User: Which surface does this minibinder cover on its target, an ImmA/IrrE family metallo-endopeptidase from Mycobacteriaceae?

Target: MLEGLDSARDIEQRTHALLKAADAYGRYPTPVDDIVSARGLLEADEFTLDEGVLAAMPQAVRDLVRRGFRGLRGALDRRERTVHVSELVTHEARKNFVKLHEVTHDLLPWQQQLVHTDNEETLSPSTNRLFEQEANQGAAELMF

Starting binder: NKRIKFFEEKIEELEELKKEIEEALKKSDKQKEILNLLLQMAKFLIKYVEDNLEEEIQGKITNDEEFKKIRNKINHFMIIFKILLKKAINKINQ

Computed backbone of the complex, before any changes:
């Protein structure tokens, strides 16, 4: 499902409402922790893969998991309501942007999957790119 | 017990995801190799969580710091697992 010409305005309205709820206007540096908390999300400890658990996996599975981890900068766990940032992201400003990127995925209702469905709607590659672009726009709006 | 509930909920989630993989394997030959690896990963994670549940029942996870470390490990592998599975399913539907 693609949002048309209106998504940019919807994103702006929703990010501004969140900034207001977080009492973030005029604050520098950007109060990312307050913004995450105002959305009702938790910040997890640094996202890592335990080497002991990984070593116990069959080698082909282990290789697949390592490839997946290398491509990951952040994650939103909707069930746990938690934002994760990979240990591979080392710069604090980048960590903050990744957090707000994931917050934006939660903030935009058209990006949320249906709860309790055997048939999750499967997104095309172009739809996935659009959703990531929207999340980047929202993160930029929240950072200032 | 909140600890036992955490482990039980993760086992239930992993079993649901395992069923999704099994259904995808029945419906299409696309991504069969990756889906079989993810099936192996699901089975591994279910046993890993079950073993930790058993240790909690036996009182072997004695403090909150130890529990939190185990919880973090499980959650991190769950995240990677779900991302890899979603990617594979997306490629099936292209």
């Amino acid at each position: 499902m693609l949002e048309g010409l209106d998504s940019a305005r919807d994103i702006e309205q929703r990010t501004h409402a969140l900034l207001k709820a977080a009492d973030a206007y005029g604050r520098y540096p950007t109060p990312v922790d307050d913004i995450v908390s105002a959305r009702g999300l938790l910040e997890a400890d640094e996202f890592t893969l335990d080497e002991g658990v990984l070593a116990a996996m069959p080698q082909a599975v282990r290789d697949l998991v390592r490839r997946g981890f290398r491509g990951l900068r952040g994650a939103l766990d909707r069930r746990e309501r938690t934002v994760h940032v990979s240990e591979l992201v080392t710069h604090e400003a980048r960590k903050n942007f990744v957090k707000l990127h994931e917050v934006t995925h939660d903030l935009l209702p058209w990006q949320q999957q249906l709860v309790h469905t055997d048939n999750e709607e499967t997104l095309s590659p172009s739809t996935n790119r659009l959703f990531e672009q929207e999340a980047n726009q929202g993160a930029a709006e929240l950072m200032f | 017990n909140k600890r036992i509930k955490f482990f039980e909920e993760k086992i239930e989630e992993l079993e649901e995801l395992k069923k999704e993989i099994e259904e995808a394997l029945k419906k299409s030959d696309k991504q069969k190799e990756i889906l079989n690896l993810l099936l192996q990963m699901a089975k591994f994670l279910i046993k890993y969580v079950e073993d930790n549940l058993e240790e909690e029942i036996q009182g072997k996870i004695t403090n909150d710091e130890e529990f939190k470390k185990i919880r973090n490990k499980i959650n991190h592998f769950m995240i990677i697992f779900k991302i890899l599975l979603k990617k594979a399913i997306n490629k099936i539907n292209q």

Reply: It covers a largely hydrophobic patch running from target F47 through V53, M57, V61 and L64 to L72. Binder helices 2 and 3 lie across it, while helix 1 reaches target R79 and E80 at the charged rim. All structures and outcomes here are computed, not measured.

User: What does K10R/E13Q/F77M do?

Reply: The prediction is essentially unchanged. In helix 1, R10 keeps the salt bridge to target E80, while Q13 touches target R79 without the former charge pairing. In helix 3, M77 retains target L49, V53 and M57 but gives up L54 and V65. The starting binder remains the best design so far.

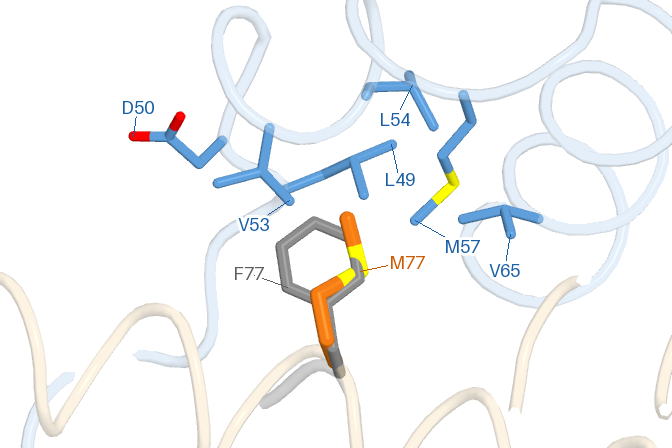
F77M beside target L49, V53, L54, M57 and V65, with the old side chain gray, the new one orange and target residues blue. Dashes in these pictures mark polar contacts in a single prediction; the text counts only contacts that most of the models share.

User: And L37I/L45A/Q94F?

Reply: There is no clear predicted change. In helix 2, I37 adds target V61 to A60 and L64, and position 45 still only grazes target M57. Terminal F94 extends from target P125 to L123 and S124. Contacts shift elsewhere too, with binder F44 leaving target V53, and the set is not kept.

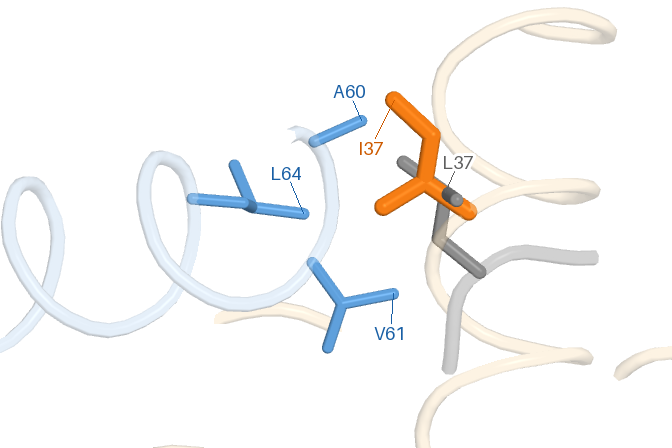
L37I with target A60, V61 and L64.

User: What about L38V?

Reply: It comes out level. Binder L38 rests against target L64 and the shorter valine hardly reaches it, which suggests this contact is dispensable.

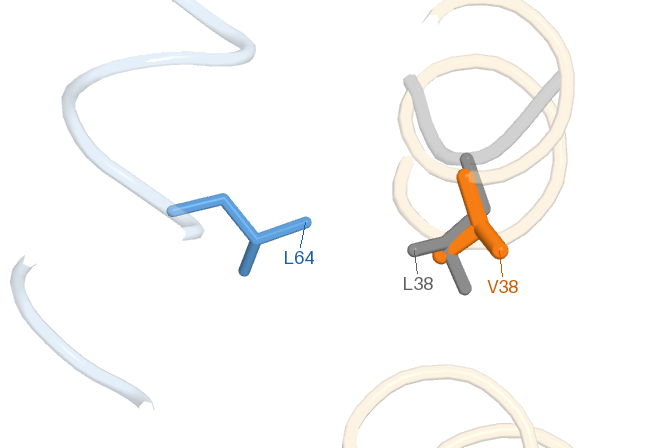
L38V next to target L64.

User: How does I89T fare?

Reply: No predicted gain or loss follows. Binder I89, late in helix 3, only brushes target T122, and threonine makes no lasting contact, so there is probably little to lose.

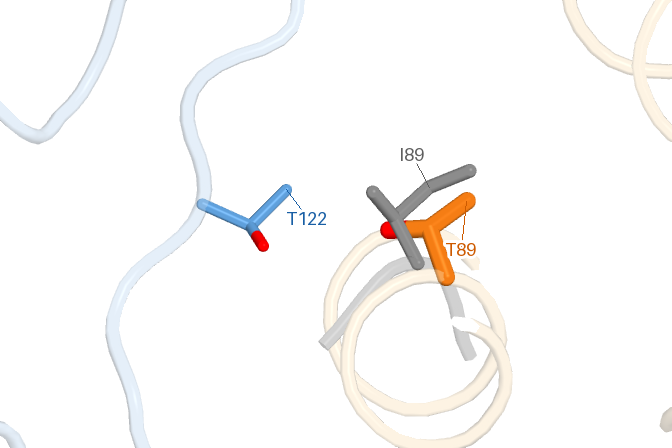
I89T near target T122.

User: Does L84I matter?

Reply: Not noticeably in the prediction. This helix 3 residue keeps target L64 and adds G68, exchanging one hydrophobic shape for another.

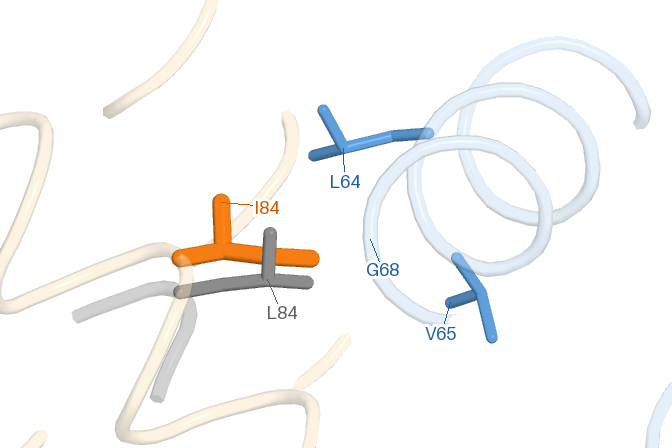
L84I with target L64, V65 and G68.

User: What happens with E13S/L37E/K73R?

Reply: The predicted result holds steady. Binder S13 loses the salt bridge to target R79, and E37 keeps target A60 but leaves L64. R73, in helix 3, preserves the salt bridge to target D50 and also reaches V53. These effects may be small or may offset each other.

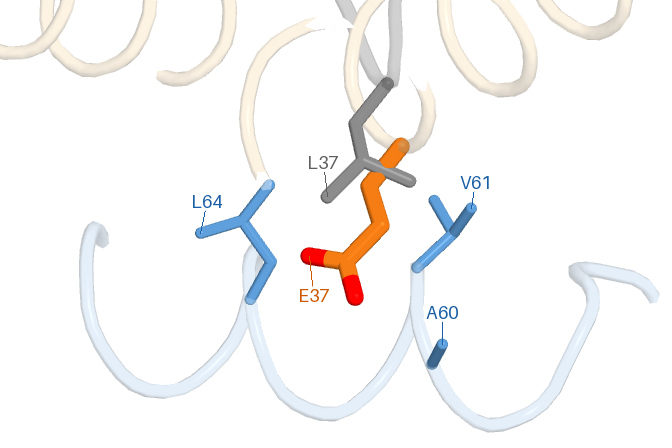
L37E alongside target A60, V61 and L64.

User: And K10T/I79E/K82Y?

Reply: That is a predicted loss. Binder T10 cannot form the salt bridge to target E80. In helix 3, E79 keeps target F47 but loses H84, and Y82, previously out of contact, skims target E121. Placing a carboxylate against an aromatic ring and near target D77 may be costly, but no mutation is isolated.

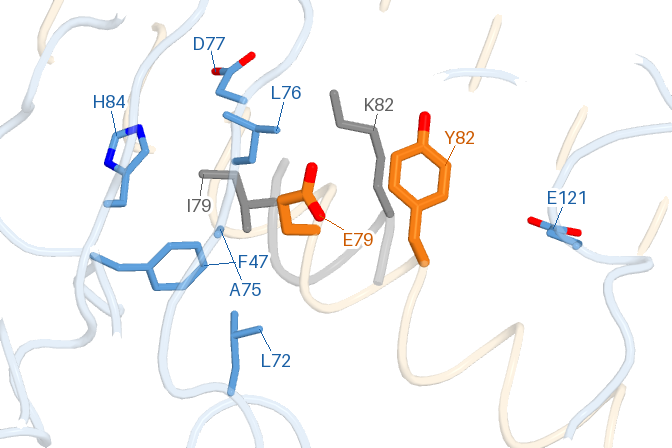
I79E and K82Y with target F47, D77, H84 and E121.

User: What comes of E13N/L84Q/K86D?

Reply: This candidate is predicted to be on a par with the start. Binder N13 gives up target R79, and position 86 stays out of contact. Q84 still touches target L64, adds G68 and hydrogen-bonds to the L64 backbone, which may help accommodate its polar amide.

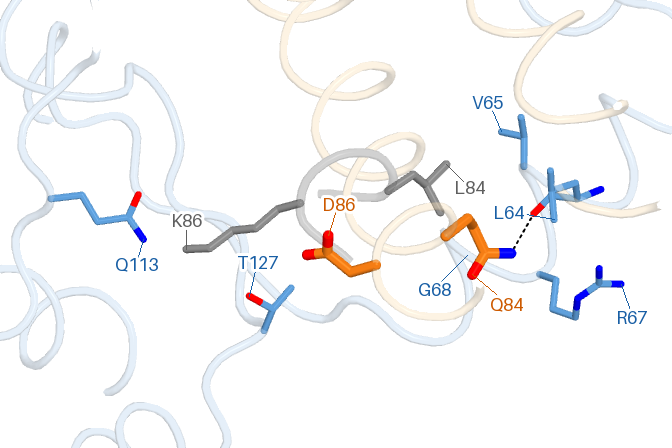
L84Q and K86D with target L64, R67, G68 and T127.

User: How about L84Y?

Reply: The prediction hardly moves. Tyrosine lies against target L64 and G68 and hydrogen-bonds to both backbones, but binder L37 and L38 lose target L64, perhaps cancelling any benefit.

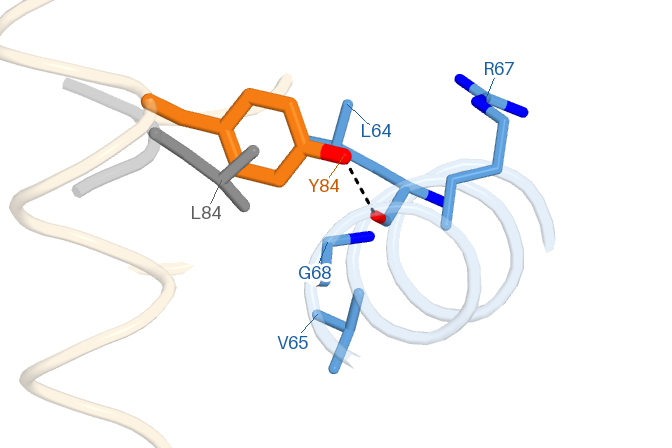
L84Y beside target L64, V65, R67 and G68.

User: And L84A?

Reply: It makes no real predicted difference. Alanine has no stable target contact, and binder L37 also leaves target L64. With small, polar and aromatic replacements all tolerated, binder position 84 seems to contribute little.

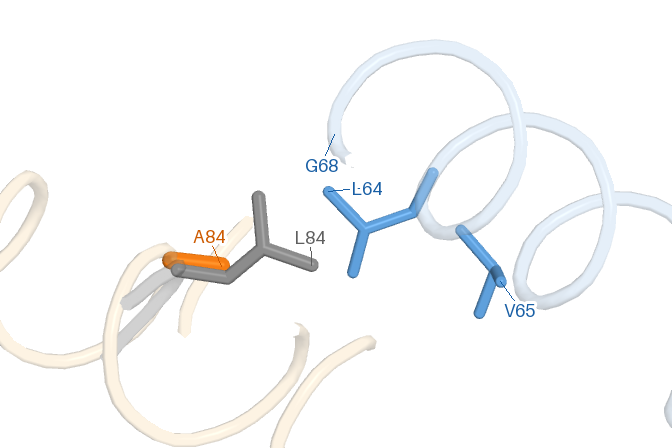
L84A near target L64, V65 and G68.

User: What does M41W do?

Reply: It brings a predicted loss. Like methionine, tryptophan in helix 2 contacts target V61 and V65, but binder I80 shifts from target V65 to G68. The rigid indole plausibly crowds a space that suits a flexible chain, so M41 stays.

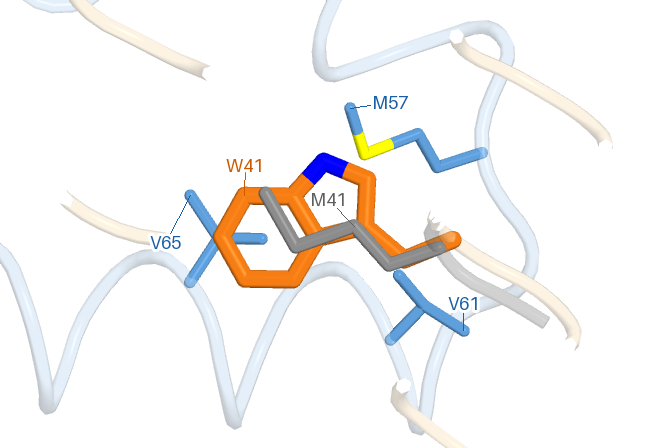
M41W with target M57, V61 and V65.

User: How does I83S fare?

Reply: A predicted gain makes this the best design so far. Serine, in helix 3, still touches target L72. Binder H76 gains a hydrogen bond to target T48, F77 reaches target D50 and I80 reaches target G68, although N72 loses its bond to target D45. The smaller side chain may let the helix settle more comfortably. I83S is carried forward.

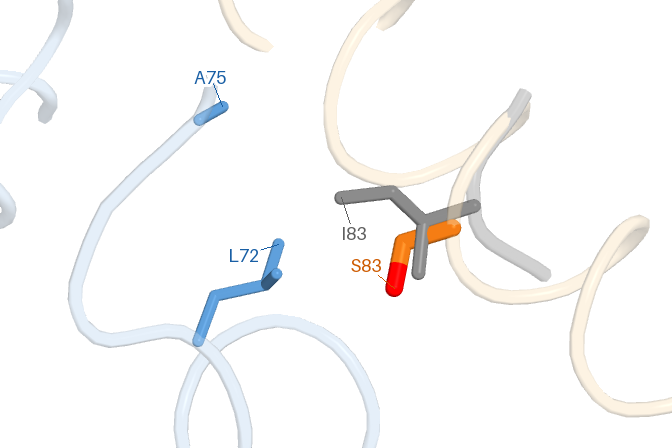
I83S beside target L72 and A75.

User: On that background, what about I89M?

Reply: The predicted outcome is unchanged. Binder I89 has no persistent contact here, and methionine merely brushes target T122.

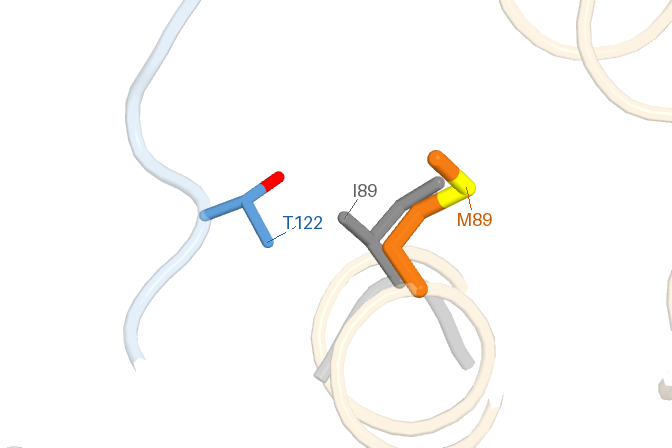
I89M near target T122.

User: And E13K?

Reply: The result is a predicted loss. Binder E13's salt bridge to target R79 disappears, as do the bridge from K10 to target E80 and F77's contact with target D50. Earlier candidates tolerate neutral residues at 13, so the likely problem is a positive charge near the arginine, more than the missing bridge.

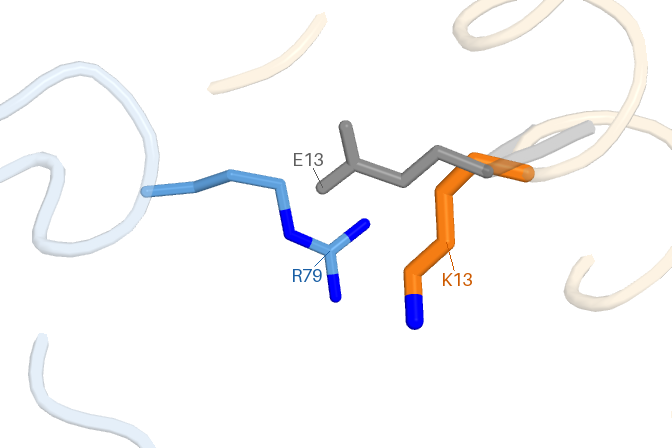
E13K with target R79.

User: What happens with F44L/F77W/S83F?

Reply: Together they give a predicted loss. In helix 2, L44 keeps target M57 but loses V53 and A56. W77 touches the same residues as phenylalanine, and F83 spreads from target L72 to G68 and G71. Binder H76 loses its added bond to target T48, and I80 leaves target V65. Bulk at 83 could be undoing the serine's benefit, but either other mutation may be responsible.

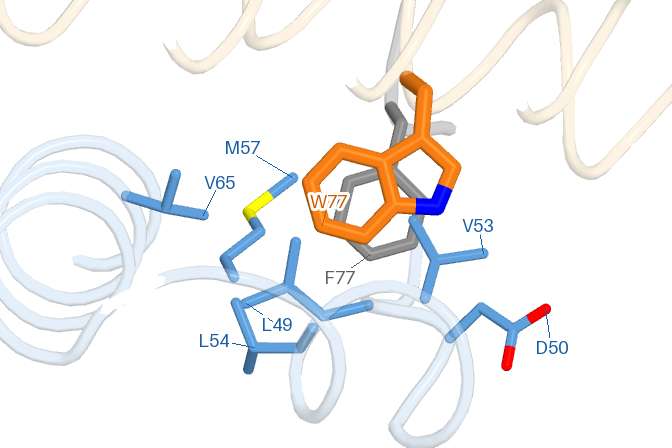
F77W among target L49, D50, V53, L54, M57 and V65.

User: Does K73I change things?

Reply: The prediction stays about level. Isoleucine gives up the salt bridge to target D50 but still touches that residue and adds V53. Nonpolar contact may compensate, or the bridge may be worth little.

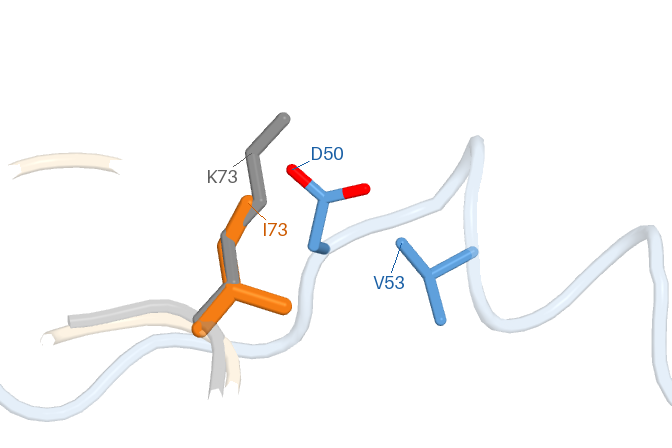
K73I with target D50 and V53.

User: What about E9D/K87E/N90L?

Reply: This is a predicted gain, and all three mutations join I83S in the best design so far. In helix 1, D9 forms a salt bridge to target R79, where glutamate had no regular contact. In helix 3, position 87 goes from grazing target G71 to a salt bridge with R67. L90 nestles against target L123, P125 and N128, which asparagine only skims, and binder N93 gains a hydrogen bond to the L123 backbone. Charge matching and nonpolar contact could both help, but their shares cannot be separated.

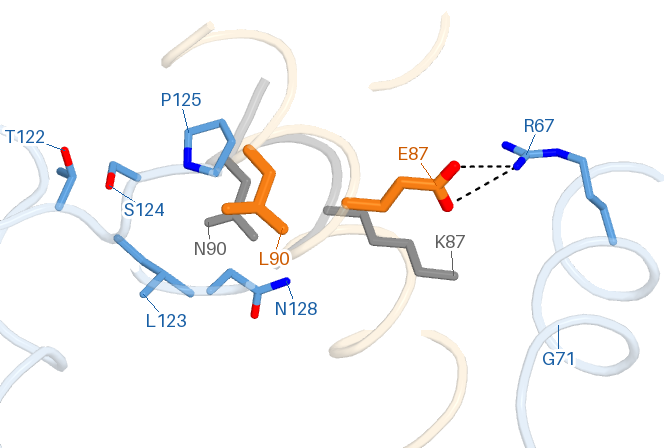
N90L and K87E with target R67, G71, L123, P125 and N128.

User: And K19S?

Reply: It has no appreciable predicted effect and is not kept. Neither lysine nor serine at this helix 1 position engages the target.

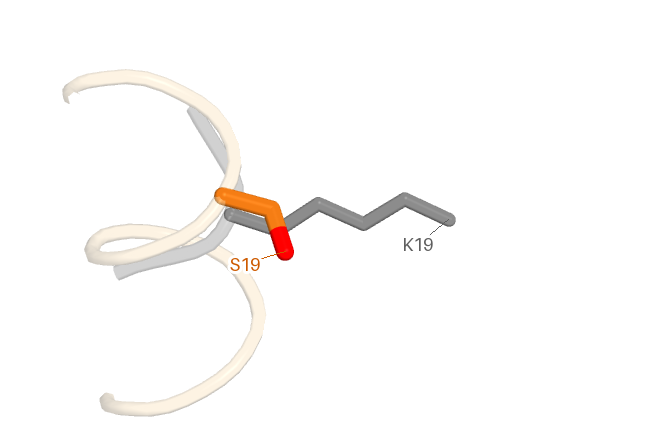
K19S, with no target residue close enough to be drawn.

User: Which design is best overall?

Reply: E9D/I83S/K87E/N90L, with a large predicted gain over the start and a confidently modelled interface.

Final binder: NKRIKFFEDKIEELEELKKEIEEALKKSDKQKEILNLLLQMAKFLIKYVEDNLEEEIQGKITNDEEFKKIRNKINHFMIIFKSLLKEAILKINQ

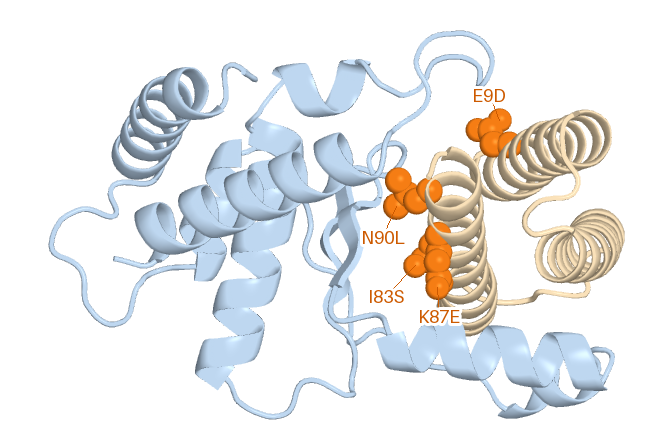
The whole final complex, with the target pale blue, the binder pale orange and side chains that differ from the start as orange spheres.

User: So what does this target want from a binder?

Reply: The predictions favor a hydrophobic center without excess bulk. Binder M41, F44, F77, I79 and I80 cover the target patch around F47, V53, M57, V61 and V65, while H76 hydrogen-bonds to target T48. H76 and I80 are never mutated, so their importance is inferred from contacts alone. A small serine is favored at binder 83, beside target L72.

At the rim, the predictions favor acidic residues at binder 9 and 13 for target R79 and at 87 for target R67, plus leucine at 90 for target L123 and P125. The evidence for 9, 87 and 90 is shared. A basic residue at binder 10 complements target E80, while binder 38, 73, 84 and 89 tolerate the replacements tried.

The predictions argue against tryptophan at binder 41 and lysine at 13. Less certainly, since these changes come in groups, they disfavor an acid at binder 79, a smaller residue at 44 and bulkier ones at 77 or 83.